The target was an RNA-binding protein from Bacteroidota.

Target sequence (possibly a single domain): MDNRGNNQTTLKEALKAMLEHYKLKGKLNQSRIRHQWEEMMGPSIANYTRDIKLYQGKLFIIIDSAPLRQELSYGKEKIKRLLNEQLGEEAIQEVIIR

Starting nanobody, numbered sequentially along the chain: QVQLQESGGGLVQAGGSLRLSCAASGSISIIYSTGWYRQAPGKEREFVAGINVLGGTNYADSVKGRFTISRDNAKNTVYLQMNSLKPEDTAVYYCAVGRGFQTREALRSPESYDYWGQGTQVTVSS

Here is the predicted structure of the unmutated complex.
């Protein structure tokens, strides 16, 4: 028999499960993005890539080369499209090259 | 291994147009940087146009404004649209592909490419 406390507990449990799902999905997508980045861009770019982070739809790509950062920045929209295509979903809303 | 198939060459009158295609097949898991080169009899092979993984392009000065390179990722095919053709454009045209990202400048270097096509003849008559 449900009461008001049980309904609030059930909603809390559902929200927690949803949050855990999105956190796990985000980590999986970030791992897939790292792999695809290395495959797509090759070893030269991989060697200059210090880190890749996906946070709330923003993909941060940390590049240890100022000239390369500038060249890649011109292609941010294409990077977004190619990676989302490989993921099969619109996980990336914005690419930020640092 | 990657296999390249050029098509679209032929005989055309000066001022005319042709579209070359370079279709890549085989062990390709992502798109490649693609370059077009040409070689006329008795001449060295020269760069014509290139397109990188991110859609950045480079053109030889002799073709800029007349030729356009583009890519259809769904077909894994790169096109070279050649307009306002001149007899000086007569050559065998080769496509080449290189793995990974190439800067727009690197597209001009033959060392950027790992696989080369067999070539297609383009002949422009007066």

All structures and binding outcomes below were predicted by computation, not measured.

## Trial 1: L54P

Predicted affinity fell sharply with L54P in the binder's CDR2. In the reference, the best design so far and at this point the starting nanobody, Leu54 lay against target Met41, Gly75, Lys78 and Ile79. The proline variant could not be placed reliably. Proline has less reach than leucine and restricts the backbone, and either property may have disrupted this contact.

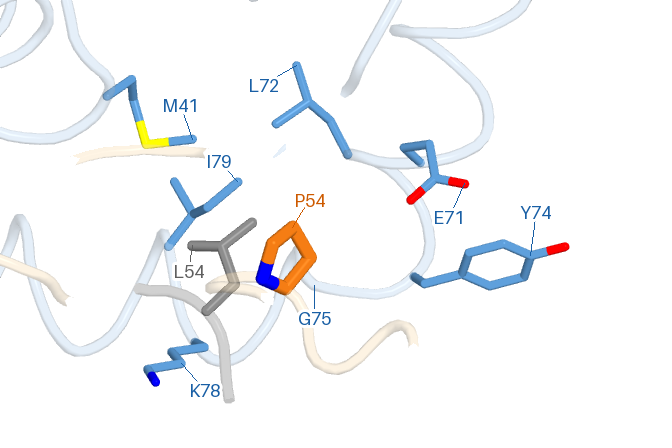
L54P near target Met41, Gly75, Lys78 and Ile79, with the old side chain gray, the new one orange and target residues blue. Only one of the repeated predictions is pictured each time, with dashes for its possible hydrogen bonds; the discussion ignores those that don't recur across predictions.

## Trial 2: L54G

L54G was computed to be strongly unfavorable. Glycine removed the side chain that had covered target Met41, Gly75, Lys78 and Ile79, and no dependable binding pose emerged. The interface probably relied on nonpolar bulk here, although added loop flexibility could also have contributed.

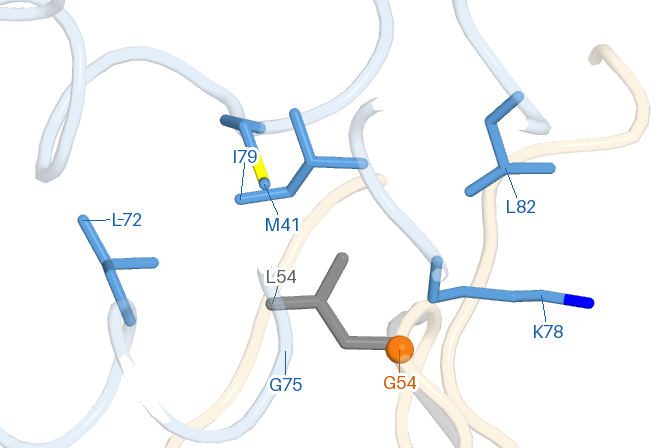
L54G, laid onto the reference pose, near target Met41, Gly75, Lys78 and Ile79.

## Trial 3: F101N and T103Y

Together, the CDR3 mutations F101N and T103Y greatly lowered predicted affinity. Binder Phe101 had formed a backbone-to-backbone hydrogen bond with target Met41 and contacted Met41, Ile45, Leu68, Glu71 and Leu72, while binder Thr103 rested against Glu71. The variant's pose was uncertain. A small polar asparagine seemed poorly suited to this largely hydrophobic patch, but its effect could not be separated from that of the bulky tyrosine.

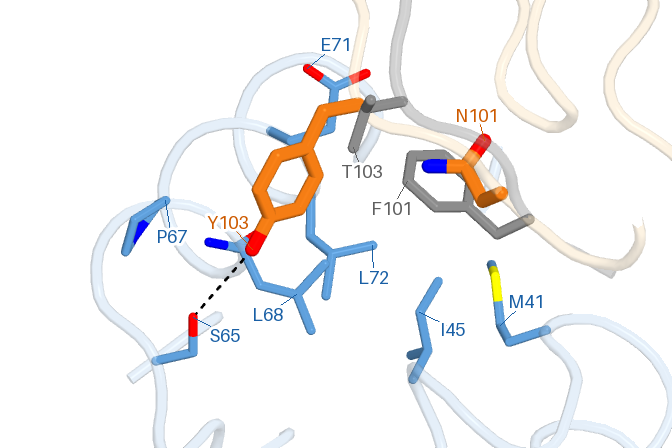
F101N and T103Y near target Met41, Ile45, Leu68, Glu71 and Leu72.

## Trial 4: R104G

With R104G in CDR3, predicted affinity fell. Binder Arg104 had made a backbone hydrogen bond to target Glu71, whereas glycine kept no consistent contact. Binder Phe101 also lost target Leu72, and binder Thr103 lost Glu71, suggesting that arginine helped hold the surrounding loop in place.

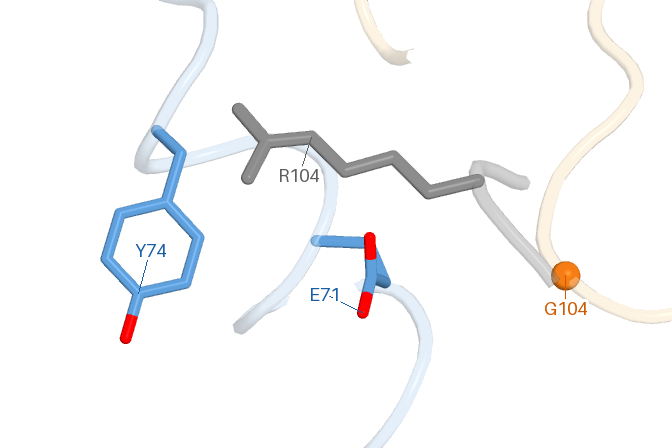
R104G near target Glu71 and Tyr74.

## Trial 5: L54K

L54K produced a large drop in predicted affinity. The leucine's contacts with target Met41, Gly75, Lys78 and Ile79 gave way to an unresolved binding arrangement. Lysine has a long aliphatic stem, but its positive tip was probably a poor match for a nonpolar site bordered by target Lys76 and Lys78.

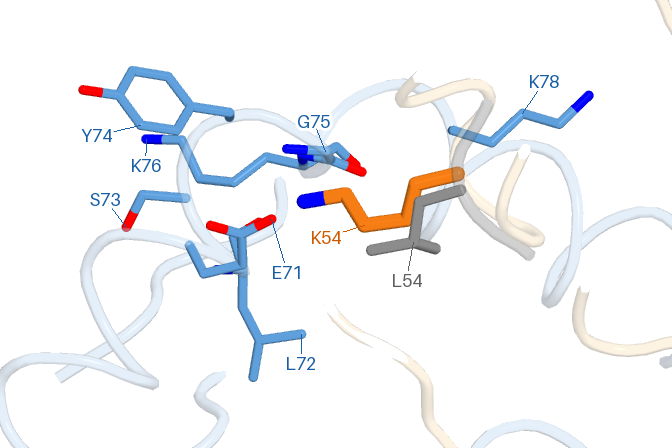
L54K, laid onto the reference pose, near target Tyr74, Gly75, Lys76 and Lys78.

## Trial 6: R104Y

The mutation R104Y was computed to be unfavorable. Tyrosine preserved the backbone hydrogen bond to target Glu71, but binder Ile31 lost its contact with target Leu82, and binder Phe101 lost Glu71. That bond alone was therefore insufficient. Since both glycine and tyrosine fared worse, arginine's positive charge near the acidic Glu71 may have mattered.

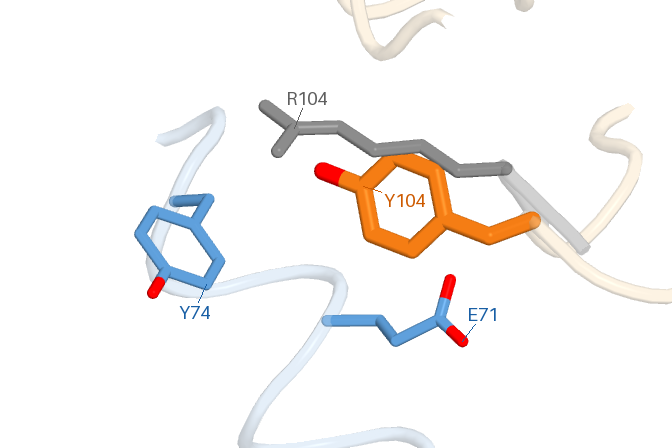
R104Y near target Glu71 and Tyr74.

## Trial 7: V53W and L54W

Predicted affinity was essentially unchanged by V53W and L54W in CDR2. Binder Trp53, like the valine, only grazed target Lys78 and Leu82. Binder Trp54 retained the leucine's contacts, added target Tyr74 and donated a hydrogen bond to the Glu71 backbone. Binder Ile31 also reached target Met40, and binder Asn52 hydrogen-bonded to Glu71. These additions brought no net gain, for reasons the contacts did not reveal, and the pair was not retained.

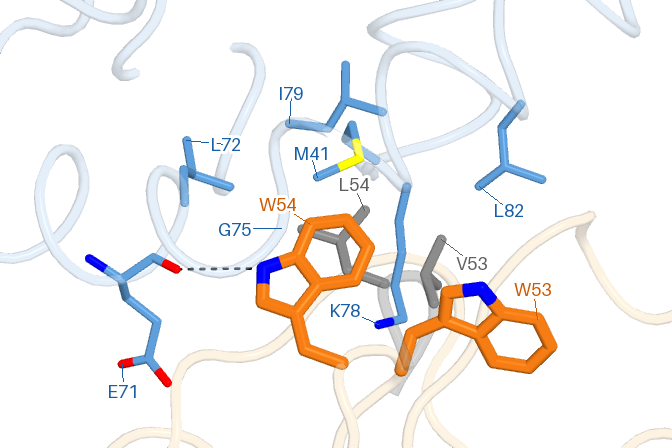
V53W and L54W near target Met41, Glu71, Gly75, Lys78, Ile79 and Leu82.

## Trial 8: T103N

T103N in CDR3 reduced predicted affinity. Threonine had sat against target Glu71, which asparagine only brushed. Binder Arg104 lost its backbone hydrogen bond to Glu71, and binder Phe101 lost contact with target Leu72. The compact, branched threonine may have supported a loop shape that served both neighbors.

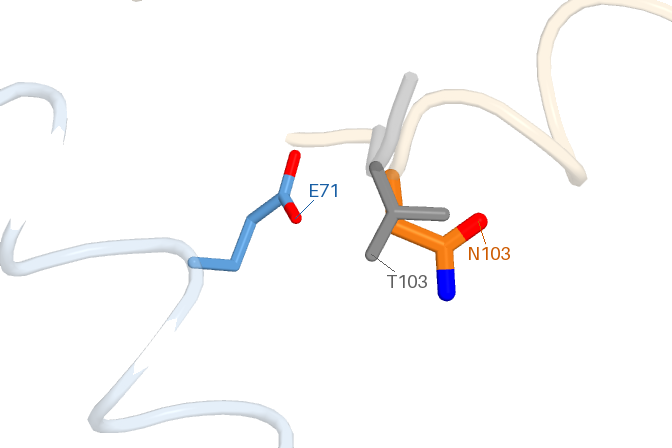
T103N beside target Glu71.

## Trial 9: I30V

I30V in CDR1 left predicted affinity about level. Isoleucine had made only marginal contact with target Glu39, and the shorter valine settled against it more fully. This contact appeared to contribute little, and the reference kept Ile30.

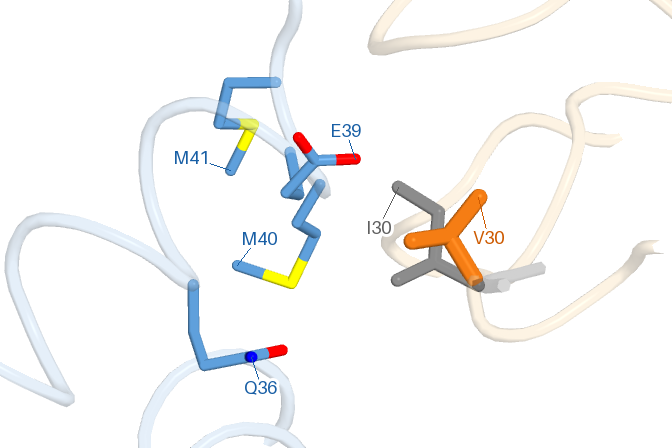
I30V near target Gln36, Glu39, Met40 and Met41.

## Trial 10: I31V

The neighboring CDR1 mutation I31V was computed to be roughly neutral. Isoleucine had reached target Leu82, whereas valine, one carbon smaller, had no persistent partner. The Leu82 contact thus seemed dispensable at this position, and the reference was unchanged.

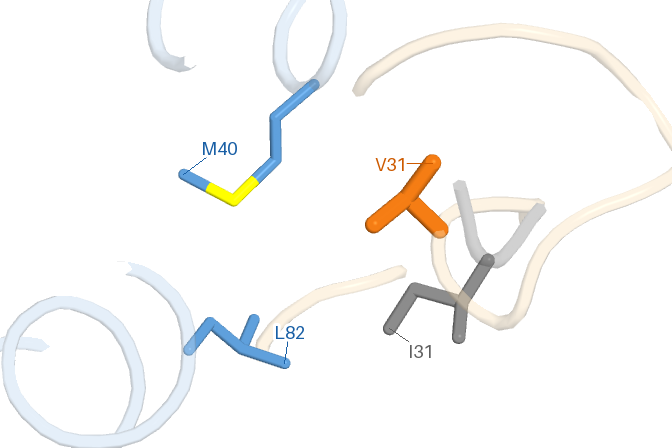
I31V near target Met40 and Leu82.

## Trial 11: F101I

Predicted affinity fell steeply with F101I. Phenylalanine had spanned target Met41, Ile45, Leu68, Glu71 and Leu72 while bonding to the Met41 backbone, but the isoleucine variant had no well-defined pose. Hydrophobicity alone was apparently not enough. The site probably required the reach and flat shape of an aromatic ring.

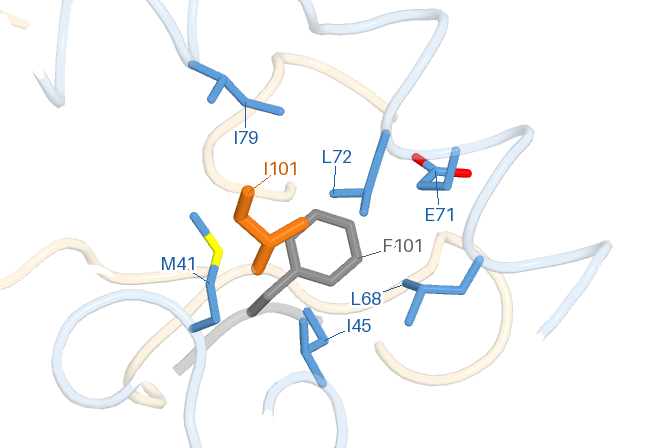
F101I near target Met41, Ile45, Leu68, Glu71 and Leu72.

## Trial 12: I31Y and F101Y

Combining I31Y with F101Y raised predicted affinity substantially, and this design became the reference. Binder Tyr31 exchanged the isoleucine's Leu82 contact for a hydrogen bond to target Gln36 and packing against Glu39 and Met40. Binder Tyr101 kept target Met41, Glu71 and Leu72, though not Ile45 or Leu68. Its backbone bond moved from Met41 to Met40, and it added hydrogen bonds to Glu71 and Tyr74. Binder Asn52 also gained a hydrogen bond to target Tyr74, and binder Arg104 came to lie against that residue.

Tyrosine's ring and hydroxyl plausibly suited surfaces that mixed nonpolar and polar groups, but neither mutation was tested alone.

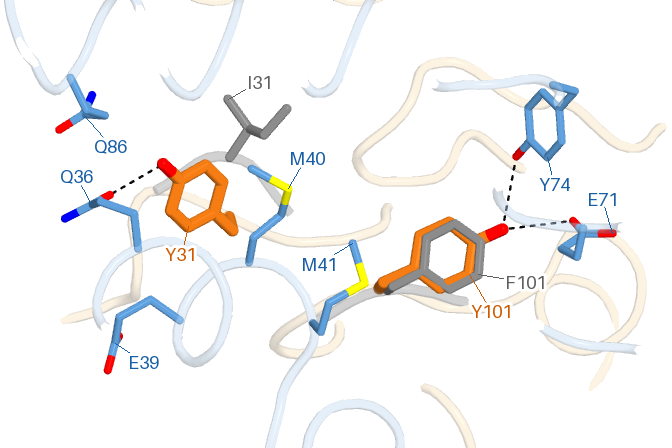
I31Y and F101Y near target Gln36, Glu39, Met40, Met41, Glu71 and Tyr74.

## Trial 13: Y31F and N52F

Y31F in CDR1 and N52F in CDR2 were jointly computed to be highly unfavorable. They removed the polar groups with which binder Tyr31 could bond to target Gln36, and binder Asn52 to target Tyr74. No credible pose remained. Lost hydrogen bonds or crowding by the new ring at position 52 could have been responsible, and the trial did not distinguish them.

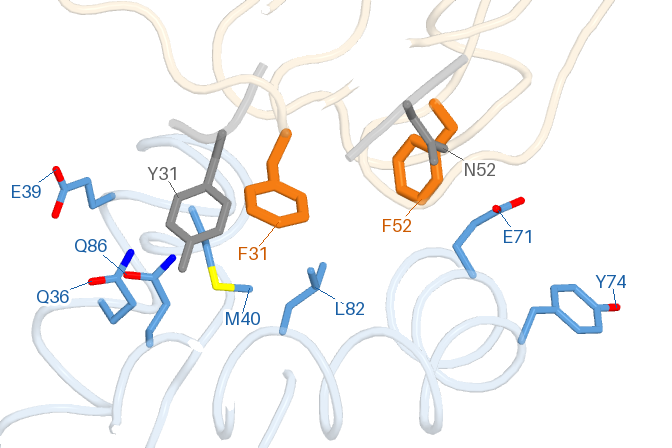
Y31F and N52F near target Gln36, Glu39, Met40, Glu71 and Tyr74.

## Trial 14: Y31I and L54F

A large fall in predicted affinity followed Y31I and L54F. In the reference, binder Tyr31 engaged target Gln36, Glu39 and Met40, and binder Leu54 contacted target Lys78 and Ile79. The variant could not be positioned with confidence. Restoring isoleucine removed a ring and a hydroxyl from CDR1, while phenylalanine enlarged a CDR2 contact residue, so the cause could have lain in either loop.

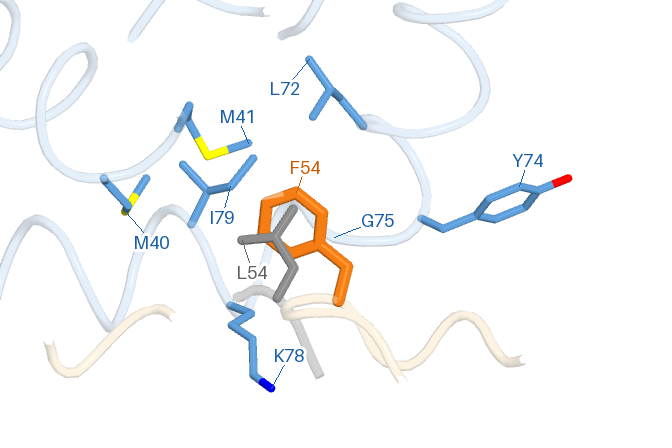
L54F near target Met40, Met41, Gly75, Lys78 and Ile79.

## Trial 15: G100Y

Predicted affinity rose with G100Y in CDR3, and the mutation was carried forward. Glycine had only skimmed target residues Glu39 to Gly42. Tyrosine covered Met41, the loop residue Gly42 and Pro43, where the exposed backbone and proline ring probably offered a good seat for an aromatic side chain.

Binder Tyr32 gained contact with target Met40, and binder Val53 with target Leu82. Binder Tyr31, however, lost its interactions with Gln36, Glu39 and Met40, so the new packing apparently outweighed that loss.

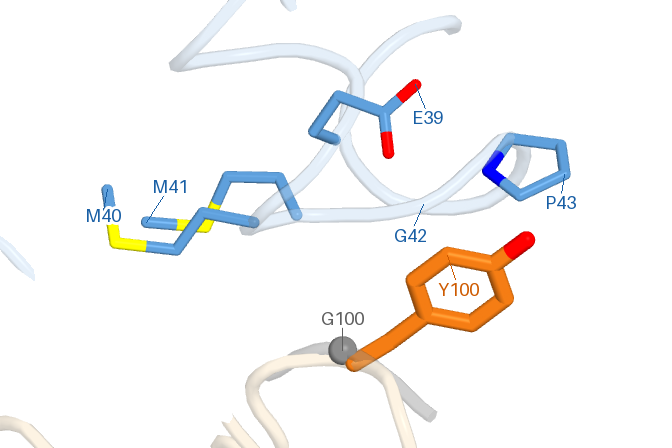
G100Y near target Glu39, Met40, Met41, Gly42 and Pro43.

## Trial 16: L54R

L54R was computed to be severely unfavorable. Leucine had nestled against target Gly75, Lys78 and Ile79, whereas the arginine variant yielded no trustworthy pose. As with lysine, a positive charge was probably ill suited to nonpolar packing on a helix carrying Lys76, Lys78 and Lys80.

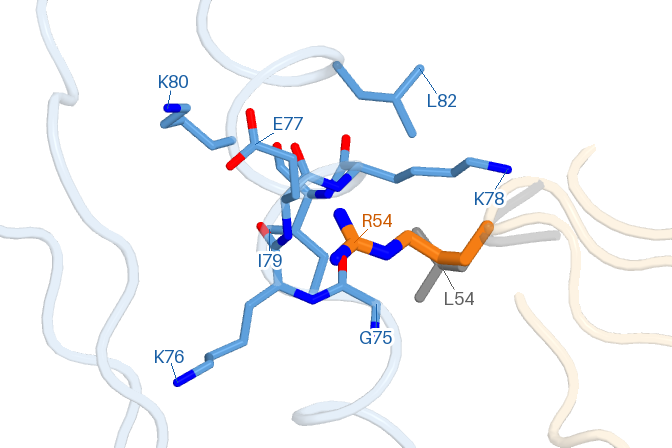
L54R, laid onto the reference pose, near target Gly75, Lys76, Lys78, Ile79 and Lys80.

## Trial 17: T34G

T34G in CDR1 increased predicted affinity and gave a new reference. Neither threonine nor glycine made sustained contact with the target. Elsewhere, binder Ile30 gained contact with target Gln86, and binder Tyr31 recovered its hydrogen bond to target Gln36 and lay against that residue, while binder Tyr32 lost Met40. The effect was presumably indirect, with glycine perhaps allowing CDR1 to settle differently.

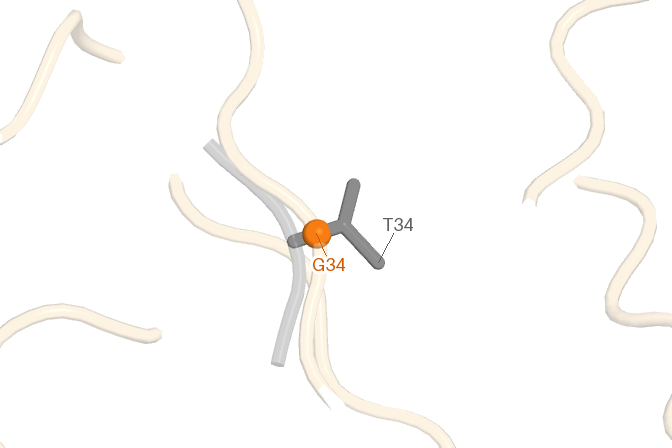
T34G, with no target residue close enough to be drawn.

## Trial 18: L54F

On its own, L54F lowered predicted affinity and was not retained. Phenylalanine kept target Lys78 and Ile79, lost Gly75 and reached Met40 and Met41, while binder Tyr31 lost its packing against target Gln36. The ring may have shifted the fit, although bulk was not forbidden here, since tryptophan had been tolerated alongside V53W. The decline was milder than in trial 14, which hinted at a cost from Y31I, but the references differed.

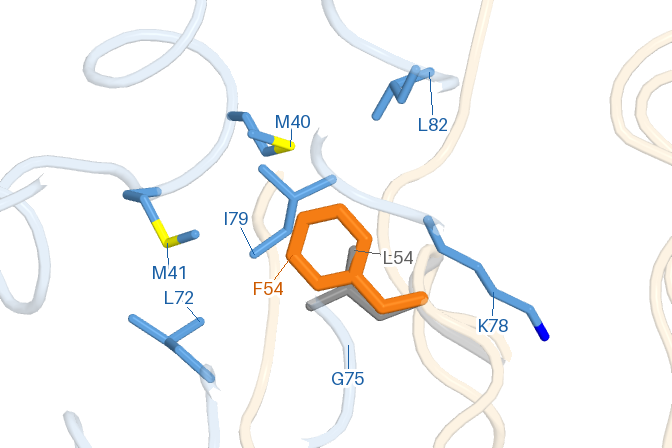
L54F near target Met40, Met41, Gly75, Lys78 and Ile79.

## Final design and target preferences

The best design came from trial 17 and carried I31Y, T34G, G100Y and F101Y. Its interface was modelled with confidence, and its predicted affinity was far above that of the starting nanobody.

Final sequence: QVQLQESGGGLVQAGGSLRLSCAASGSISIYYSGGWYRQAPGKEREFVAGINVLGGTNYADSVKGRFTISRDNAKNTVYLQMNSLKPEDTAVYYCAVGRYYQTREALRSPESYDYWGQGTQVTVSS

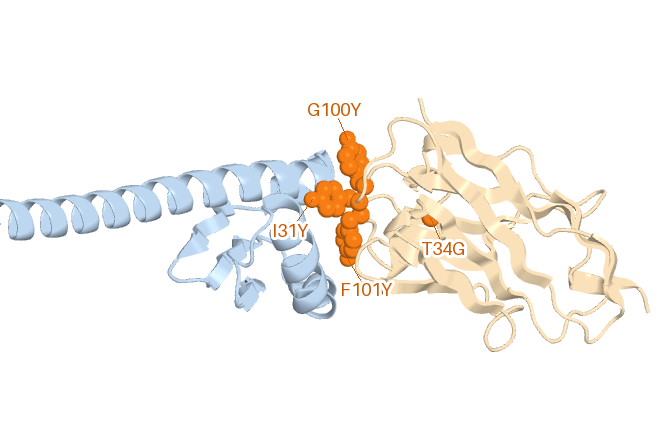
The final complex, with the target pale blue, the binder pale orange and side chains that differ from the start shown as orange spheres.

The predictions favored aromatic residues in CDR3 over a largely hydrophobic, helical target surface. Binder Tyr100 covered target Met41, Gly42 and Pro43, while binder Tyr101 contacted Met40, Met41, Ile45 and Leu72 and bonded to the Met40 backbone. Target Glu71 was best served by the compact binder Thr103 and the positive Arg104, which in the final design made both a backbone hydrogen bond and a salt bridge to it.

In CDR2, the predictions favored leucine at position 54 against target Gly75, Lys78 and Ile79, with Val53 beside target Leu82. In CDR1, they favored Tyr31, introduced together with Tyr101, which hydrogen-bonded to target Gln36 and contacted Glu39 and Met40. Glycine was preferred at the noncontacting position 34, and position 30 tolerated isoleucine or valine.

The predictions argued against positive charge, glycine or proline at binder position 54, and less strongly against phenylalanine there. They also disfavored giving up the ring at 101, placing asparagine at 103, replacing Arg104 with glycine or tyrosine, and substituting phenylalanine at 31 and 52 together.